A binder at this site has to cover a surface that mixes greasy side chains with charged and polar ones, and any polar group it buries needs a partner to replace the water lost. The target is a thioredoxin family protein from Acidobacteriaceae, possibly a single domain of it, and the binder is a nanobody.

Target: MKSISTLLLLGLLAGPGISQTTDRGTPSADKILKDAEASARDQNKNVLLTISASWCGPCHLLQNFLADPAIRPIFDRYFVKVTMIHGEHPDDSRHQDTPGAGDLLDSLHDTGTSLPLMIMLNSSGKVIADSIHPVYGRRDVRANIGYPSSPVGMAWFMVMLSRAAPSLTSNEEATIQKWLHQHSGNEQLESSSTQ

Starting nanobody: QVQLVESGGGLVQAGGSLRLSCTASGRTDSIVMMAWFRQAPGKEREFLATVVFLGGSKYYMDSVKGRFTISRDKGKNTVYLQMDSLKPEDTAVYYCTATGLRPDEGPYWGQGTQVTVSS

Co-folded model of the target and the binder:
């Protein structure tokens, strides 16, 4: 008989907060975040956590933004970037949530928000900014800026960067704003080089 | 710890202009963004314009772009809203808000100033 067996007992060792991989090769939300925090600590960076889903169009726009050759080096300088999947349709066997992502979002008080959700954490796991605009209630559909495409969304995104990337240079900021303006449909965004 | 005081509201005829001011006092060195919102009777508060202090970038809602201009006087801790080509639909209480560098710093709100545009 196989040795067994005893693997079933590992379930008993699963008190709350076990962050082992729950299926073959799919790391849990806790493991993803802890690894990112350790890497951020080693590099003196913060963590940019993005919550995404395969069906989410604005999530793909955010992914394109962060991957763009003009943008990626800027964010890599200040962030360890990770993505978690949450909100896949239960009937879609080809796309599955990151194990434990819902519980992680509960613990960060970010449940019930639309996608994409951006959360910026320091290397100790403390939330220092997120994409929830504070002038709206957290249950207001306008509160999550998502992919920063509206005027209020782009402005809040720059506040998030002021908090989580305080060393961002004026040139890097301008590069980010120009890119978002060109890819948001907000063609009337006014540049403000004066003050 | 931050107090905001709006001024400059009043009664104006359609096509006219007003300049609103919002002066911040208290612990102002941590402010990273100031914005204008308005609330018309029976409507929800709506965003109008903002200036982000990092880089000085300005953003406007489409309904006011080209008519309203936000500006900042850093030396006086004051943000202005120049409102031109005013319409009766612009009648509202106008609010200033500020957000600080740390998550627990704001949003701070002023008490508002009334703008009335007569036809």
């Amino acid at each position: 008989m196989k040795s067994i067996s005893t693997l079933l007992l590992l379930g008993l060792l699963a008190g709350p907060g076990i962050s082992q991989t729950t299926d073959r090769g799919t790391p849990s939300a806790d493991k993803i975040l802890k690894d990112a925090e350790a890497s951020a600590r080693d590099q003196n960076k913060n963590v940019l956590l993005t919550i995404s889903a395969s069906w989410c169009g604005p999530c793909h726009l955010l992914q394109n933004f962060l991957a763009d050759p003009a943008i990626r080096p800027i964010f890599d300088r200040y962030f360890v970037k990770v993505t978690m999947i949450h909100g896949e349709h239960p009937d879609d066997s080809r796309h599955q949530d990151t194990p434990g992502a819902g519980d992680l979002l509960d613990s960060l008080h970010d449940t019930g928000t639309s996608l994409p959700l951006m959360i910026m954490l320091n290397s100790s796991g403390k939330v220092i900014a997120d994409s929830i605009h504070p002038v709206y209630g957290r249950r207001d559909v306008r509160a999550n800026i998502g992919y920063p495409s509206s005027p209020v969304g782009m402005a809040w995104f720059m506040v998030m960067l002021s908090r989580a990337a305080p060393s961002l240079t004026s040139n890097e900021e301008a590069t980010i704003q120009k890119w978002l303006h060109q890819h948001s449909g907000n063609e009337q965004l006014e540049s403000s080089s004066t003050q | 710890q931050v107090q905001l005081v709006e001024s400059g509201g009043g009664l104006v005829q359609a096509g006219g202009s007003l300049r609103l001011s919002c002066t911040a006092s208290g612990r102002t060195d941590s402010i990273v963004m100031m914005a204008w919102f308005r609330q018309a009777p029976g409507k929800e508060r709506e965003f109008l314009a903002t200036v982000v202090f990092l880089g000085g970038s300005k953003y406007y809602m489409d309904s006011v772009k080209g008519r309203f201009t936000i500006s900042r006087d850093k030396g006086k801790n004051t943000v202005y809203l120049q409102m031109d080509s005013l319409k009766p639909e612009d009648t509202a209480v106008y609010y200033c808000t500020a957000t600080g560098l740390r998550p627990d710093e704001g949003p701070y709100w002023g008490q508002g100033t009334q703008v009335t545009v007569s036809s």

All structures and outcomes here are computed, and however reasonable they look, none has been measured. Numbering runs sequentially along each chain, without an antibody scheme. Each mutant is built on and compared with the reference, the best design so far. Swaps are always in the binder.

## Positions 97, 100 and 101

What do T97S, G100Q and L101F do to CDR3? The mutant is predicted to bind worse. The binder's Phe101 lies against the target's Ala129, Trp156 and Arg163, but the backbone hydrogen bonds from positions 100 and 101 to Arg163 disappear. The binder also shifts, weakening CDR2's hold, so the added ring may not repay what is lost.

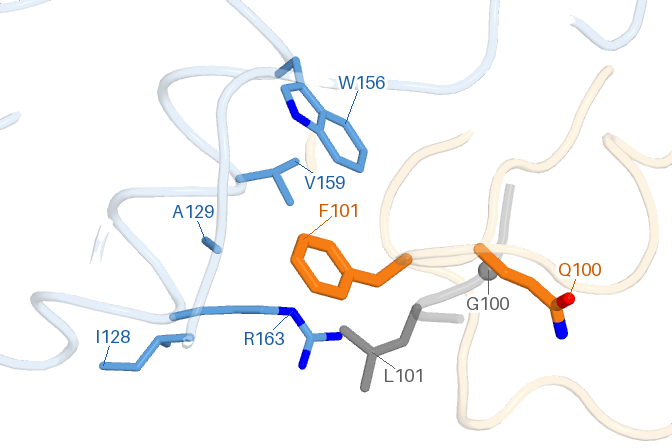
L101F and G100Q near target Trp156 and Arg163, with the old binder laid onto the new pose, old side chains gray, new ones orange and target residues blue. Dashes in these pictures mark polar contacts in a single prediction; a bond that most other predictions lack is treated as absent in the text.

## Positions 54 and 100

How about L54I in CDR2 with G100P in CDR3? This pair comes out behind in the prediction. The binder's Ile54 stays against target Ser162 but trades greasy Leu168 for charged Glu173, probably a poorer neighbor for a hydrocarbon. Pro100 keeps the backbone bond to target Arg163, though its rigidity could also contribute.

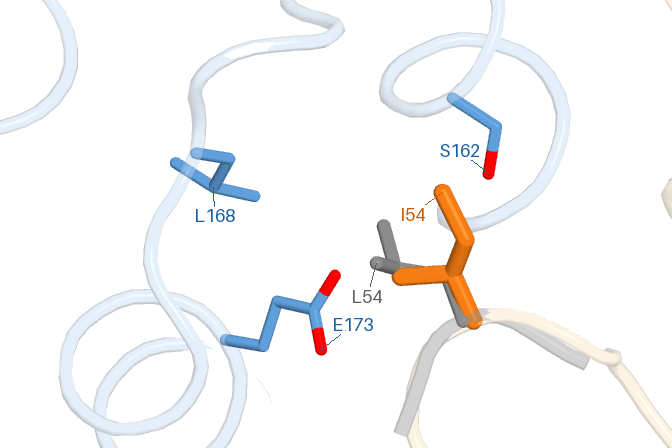
L54I with target Ser162, Leu168 and Glu173.

## Positions 55 and 100

What if G100P is paired with G55E in CDR2? The calculation strongly disfavors this mutant and finds no reliable pose. The binder's Gly55 had a backbone hydrogen bond to target Glu173, so a glutamate here might bring like charges together, but that is only a guess.

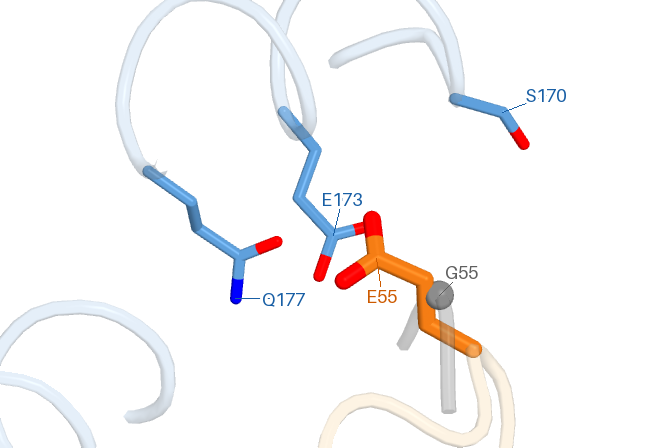
G55E near target Glu173 and Gln177, with the mutant laid onto the reference pose.

## Positions 102 and 103

Can CDR3 take R102P and P103A? Predicted binding is much weaker, and the binder's placement is uncertain. In the reference, its Pro103 rests on target Ile128, while Arg102 only grazes target Arg163. Moving the proline along may reshape the loop.

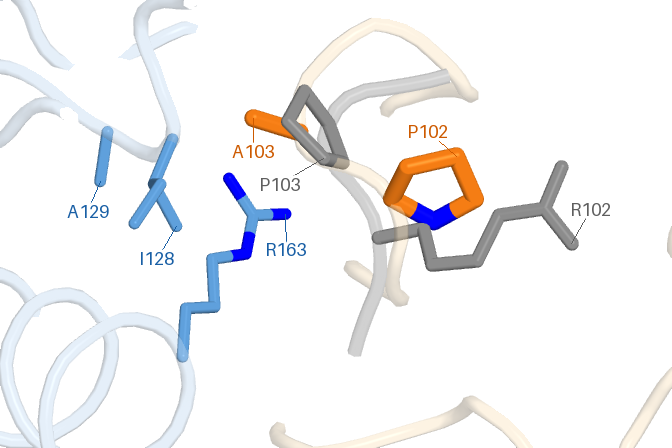
R102P and P103A near target Ile128, Ala129 and Arg163.

## Positions 99 and 100

What follows from T99E and G100T in CDR3? The modelled interaction gets stronger, and this mutant becomes the reference. The binder's Thr99 simply leaned on target Trp156. Glu99 keeps that contact, hydrogen-bonds to target Tyr136 and forms a salt bridge with target Arg163, while Thr100 preserves the backbone bond to that arginine. The charge pairing is a likely benefit, even though the binder's Glu44 loses its bridge to target Arg142.

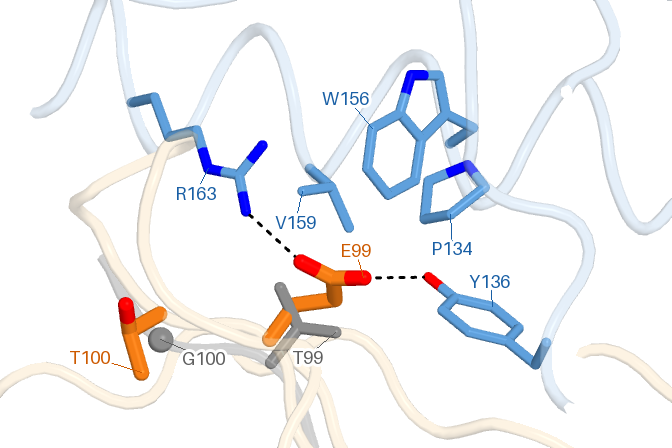
T99E and G100T with target Tyr136, Trp156 and Arg163.

## Positions 59 and 101

How do Y59M in CDR2 and L101V in CDR3 fare? They are disfavored by the calculation. The binder's Tyr59 covered target Met154, Ala155 and Leu189 and hydrogen-bonded to Gln177, whereas Met59 only brushes Pro151. Position 101 makes little contact either way, so losing the tyrosine is the likelier cause.

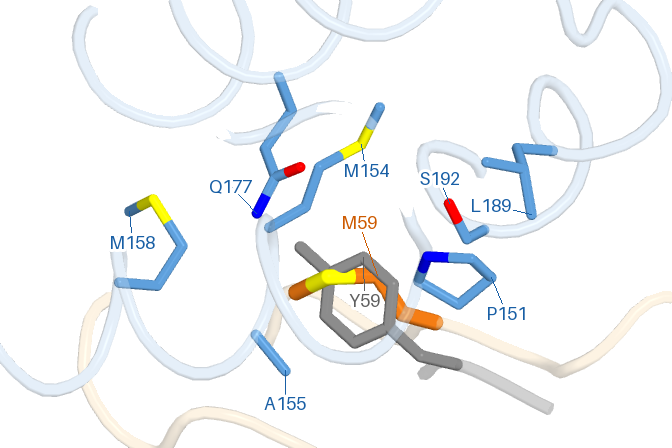
Y59M with target Pro151, Met154, Ala155, Gln177 and Leu189.

## Positions 58, 102 and 103

What happens with K58T in CDR2 plus R102Y and P103Y in CDR3? The mutant comes out ahead in the prediction, and all three swaps carry forward. The binder's Pro103 touched target Ile128 and Arg163, while Tyr103 spreads along Val127, Ile128, Ala129 and Asp130 and hydrogen-bonds to the aspartate. A broad ring with a polar tip seems to suit this stretch. Positions 58 and 102 make little or no contact before or after.

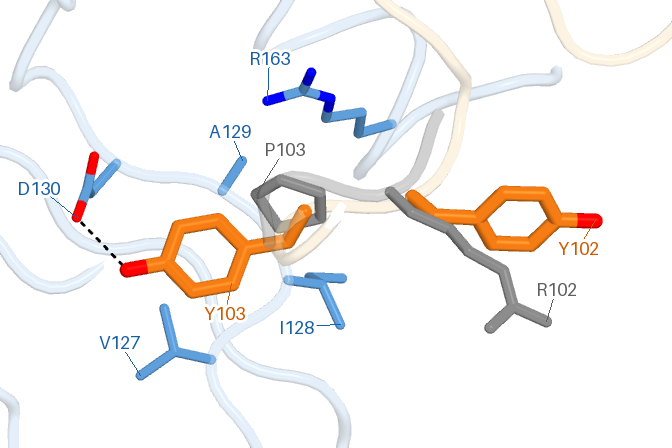
P103Y and R102Y with target Val127 through Asp130 and Arg163.

## Positions 100 and 102

What is the effect of T100S and Y102R in CDR3? Predicted binding is weaker. The binder's Ser100 keeps the backbone bond to target Arg163, and Arg102 skims that residue much as Tyr102 did. The contacts leave this result unexplained.

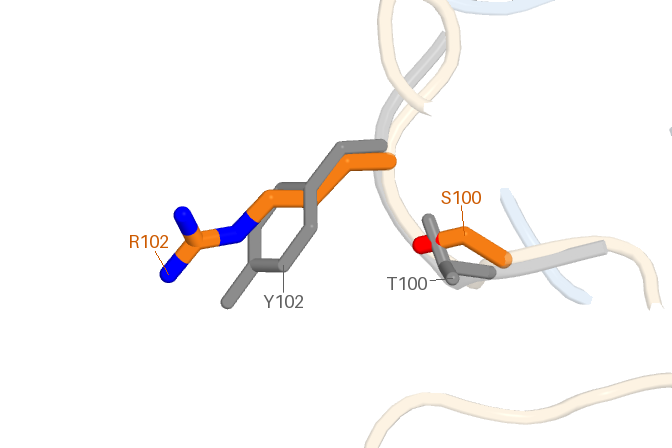
T100S and Y102R, with no target residue close enough to be drawn.

## Positions 54 and 56

Where do L54S and G56D in CDR2 lead? The calculation favors them, making this the new reference. The binder's Leu54 rested on target Leu168, and Ser54 instead hydrogen-bonds to target Glu173, plausibly a good use of a small hydroxyl group. Asp56 has no lasting contact, though its share cannot be separated. Elsewhere, the binder's Glu44 regains its salt bridge with target Arg142.

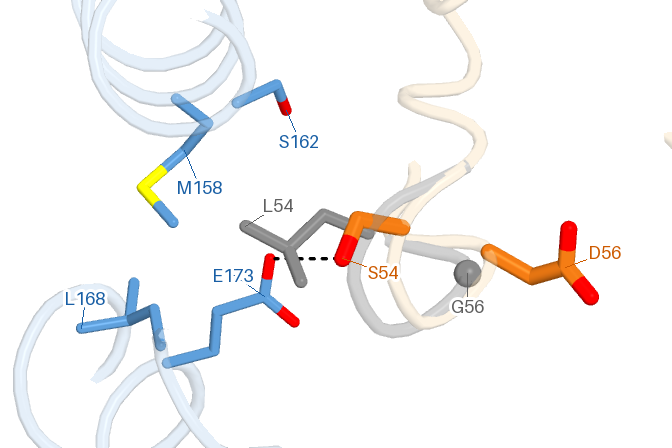
L54S and G56D with target Ser162, Leu168 and Glu173.

## Positions 50 and 99

What do T50L in CDR2 and E99Q in CDR3 bring? The modelled interaction gets much weaker. The binder's Gln99 still hydrogen-bonds to target Arg163, but a neutral amide cannot form the salt bridge, and contact with target Trp156 goes too. Leu50 makes only glancing contacts and the binder moves, so both lost charge and added bulk may matter.

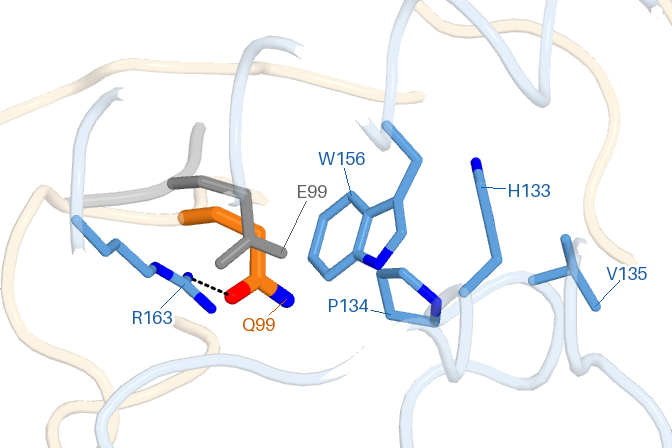
E99Q with target Pro134, Trp156 and Arg163.

## Positions 32 and 59

How does V32Y in CDR1 combine with Y59M in CDR2? The mutant falls far behind in the prediction, with no trustworthy pose. The binder's Val32 sat against target Ser162, where a tyrosine might not fit. The mutant also gives up the ring and hydroxyl of binder Tyr59, which engaged target Pro151, Met154, Ala155 and Gln177.

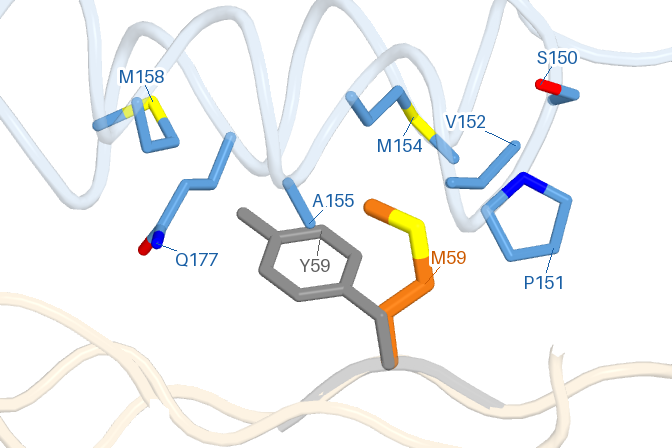
Y59M near target Pro151, Met154, Ala155 and Gln177, with the mutant laid onto the reference pose.

## Positions 57 and 101

What about S57I in CDR2 with L101V in CDR3? This mutant is predicted to bind much worse. The binder's Ser57 hydrogen-bonded to target Gln177, while Ile57 can only press against it, possibly covering a polar group without satisfying it. Val101 keeps the same faint contacts as leucine, which points toward position 57 without isolating it.

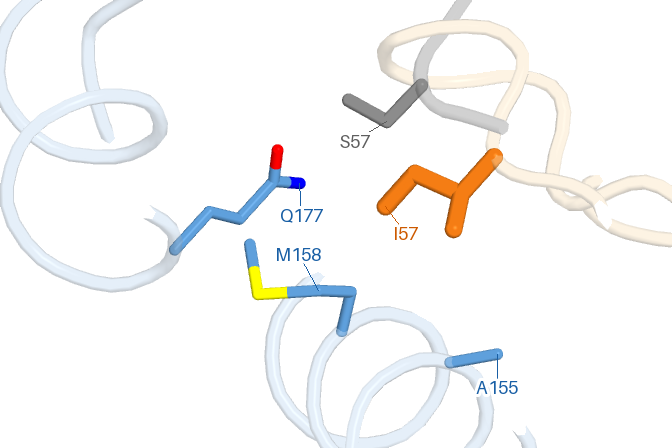
S57I with target Ala155, Met158 and Gln177.

## Positions 32, 52 and 101

What comes of V32T, V52I and L101G, one in each CDR? The calculation strongly disfavors them and cannot place the binder with confidence. Its Val32 had touched target Ser162, and its Val52 had fitted against target Ala155 and Met158. Isoleucine might crowd that spot, or Gly101 might loosen CDR3, but no cause can be singled out.

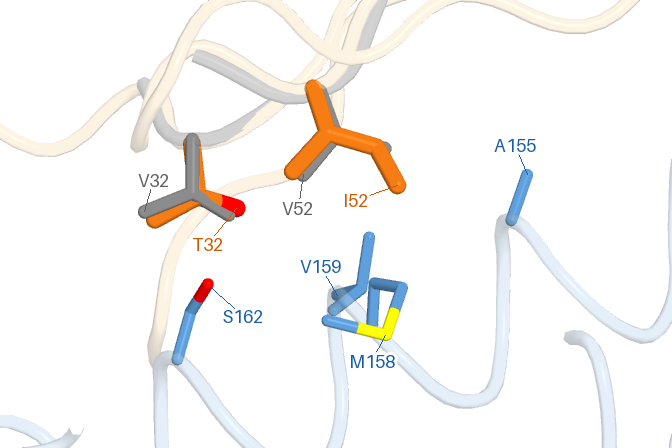
V52I and V32T near target Ala155, Met158 and Ser162, with the mutant laid onto the reference pose.

## Positions 99 and 103

What do E99T and Y103P do in CDR3? Predicted binding becomes far weaker. Both restore starting residues: the binder's Thr99 keeps target Trp156 but has no salt bridge to Arg163, and Pro103 touches only target Ile128, with no hydrogen bond to Asp130. This supports the value of the glutamate and tyrosine as a pair.

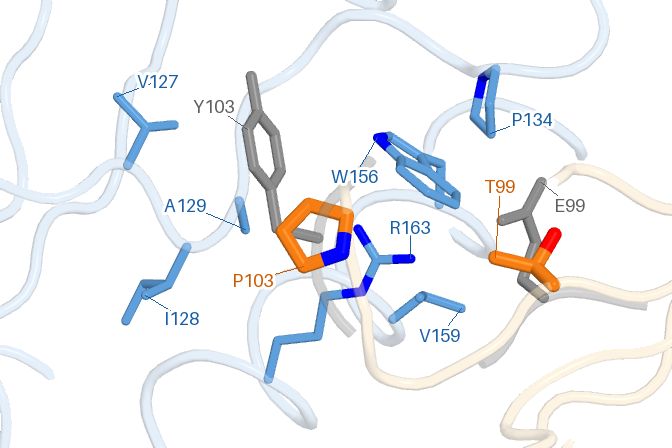
E99T and Y103P with target Ile128, Trp156 and Arg163.

## Positions 59 and 103

How do Y59L in CDR2 and Y103D in CDR3 compare? They come out far behind in the prediction. The binder's Leu59 still covers target Pro151, Met154 and Ala155 but cannot hydrogen-bond to Gln177. Asp103 touches target Ile128 and Arg163, losing the rest of the tyrosine's contacts, and the pose changes. Hydrocarbon or polarity alone may be a poor substitute for side chains that offered both.

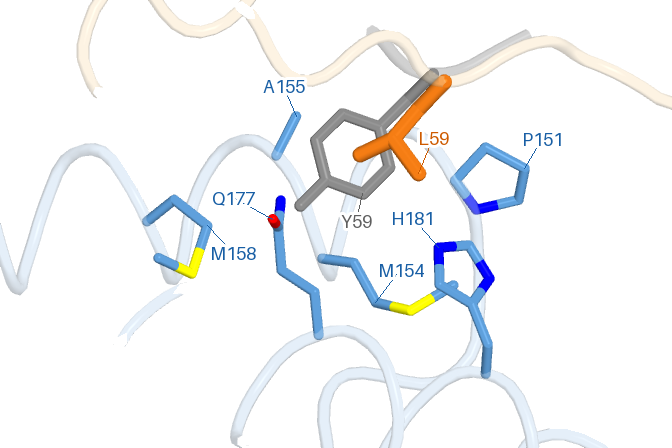
Y59L with target Pro151, Met154, Ala155 and Gln177.

## Positions 97 and 101

What results from T97W and L101Y in CDR3? The mutant is predicted to bind far worse. The binder's Trp97 now lies on target Pro134 and Val135, and Tyr101 makes hydrogen bonds with Ser162 and Arg163. Yet the binder is displaced, losing contacts from Val32 to target Ser162, Met33 to target Val159 and Glu44 to target Arg142. The large rings may gain their contacts at the expense of the overall fit.

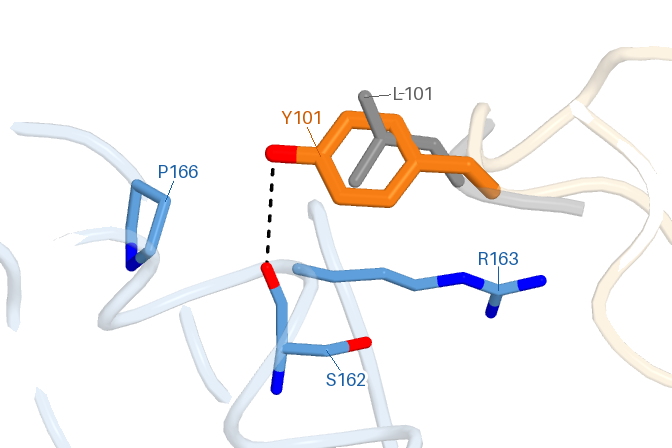
L101Y with target Ser162, Arg163 and Pro166.

## What the target asks of a binder

The best design carries L54S, G56D, K58T, T99E, G100T, R102Y and P103Y. It is predicted to bind far better than the start, with a confidently modelled interface.

Final nanobody: QVQLVESGGGLVQAGGSLRLSCTASGRTDSIVMMAWFRQAPGKEREFLATVVFSGDSTYYMDSVKGRFTISRDKGKNTVYLQMDSLKPEDTAVYYCTAETLYYDEGPYWGQGTQVTVSS

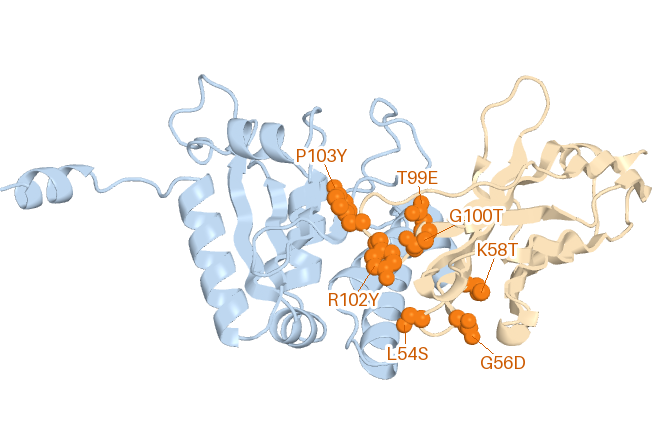
The final complex, with the target pale blue, the binder pale orange and side chains that differ from the start as orange spheres.

In CDR3, the predictions favor glutamate at 99 beside target Arg163 and Trp156, a backbone hydrogen bond from 100 to that arginine, and tyrosine at 103 along target Val127 to Asp130. In CDR2, they favor serines at 54 and 57 for target Glu173 and Gln177, and tyrosine at 59 to cover the helix around Ala155 while also bonding to Gln177.

Nonpolar binder residues supply much of the remaining contact: Val32, Met33, Phe47, Val52 and Met61 on the target's helical face, and Phe37, Pro107 and Trp109 around target Val135. The binder's Glu44 adds a salt bridge to target Arg142.

The predictions argue against removing the charge at binder position 99, losing hydroxyls at 57, 59 or 103, putting glutamate at 55 or proline at 100 or 102, and adding bulk at 32, 50, 52, 97 or 101. Because swaps always came in groups, each of these preferences is an inference.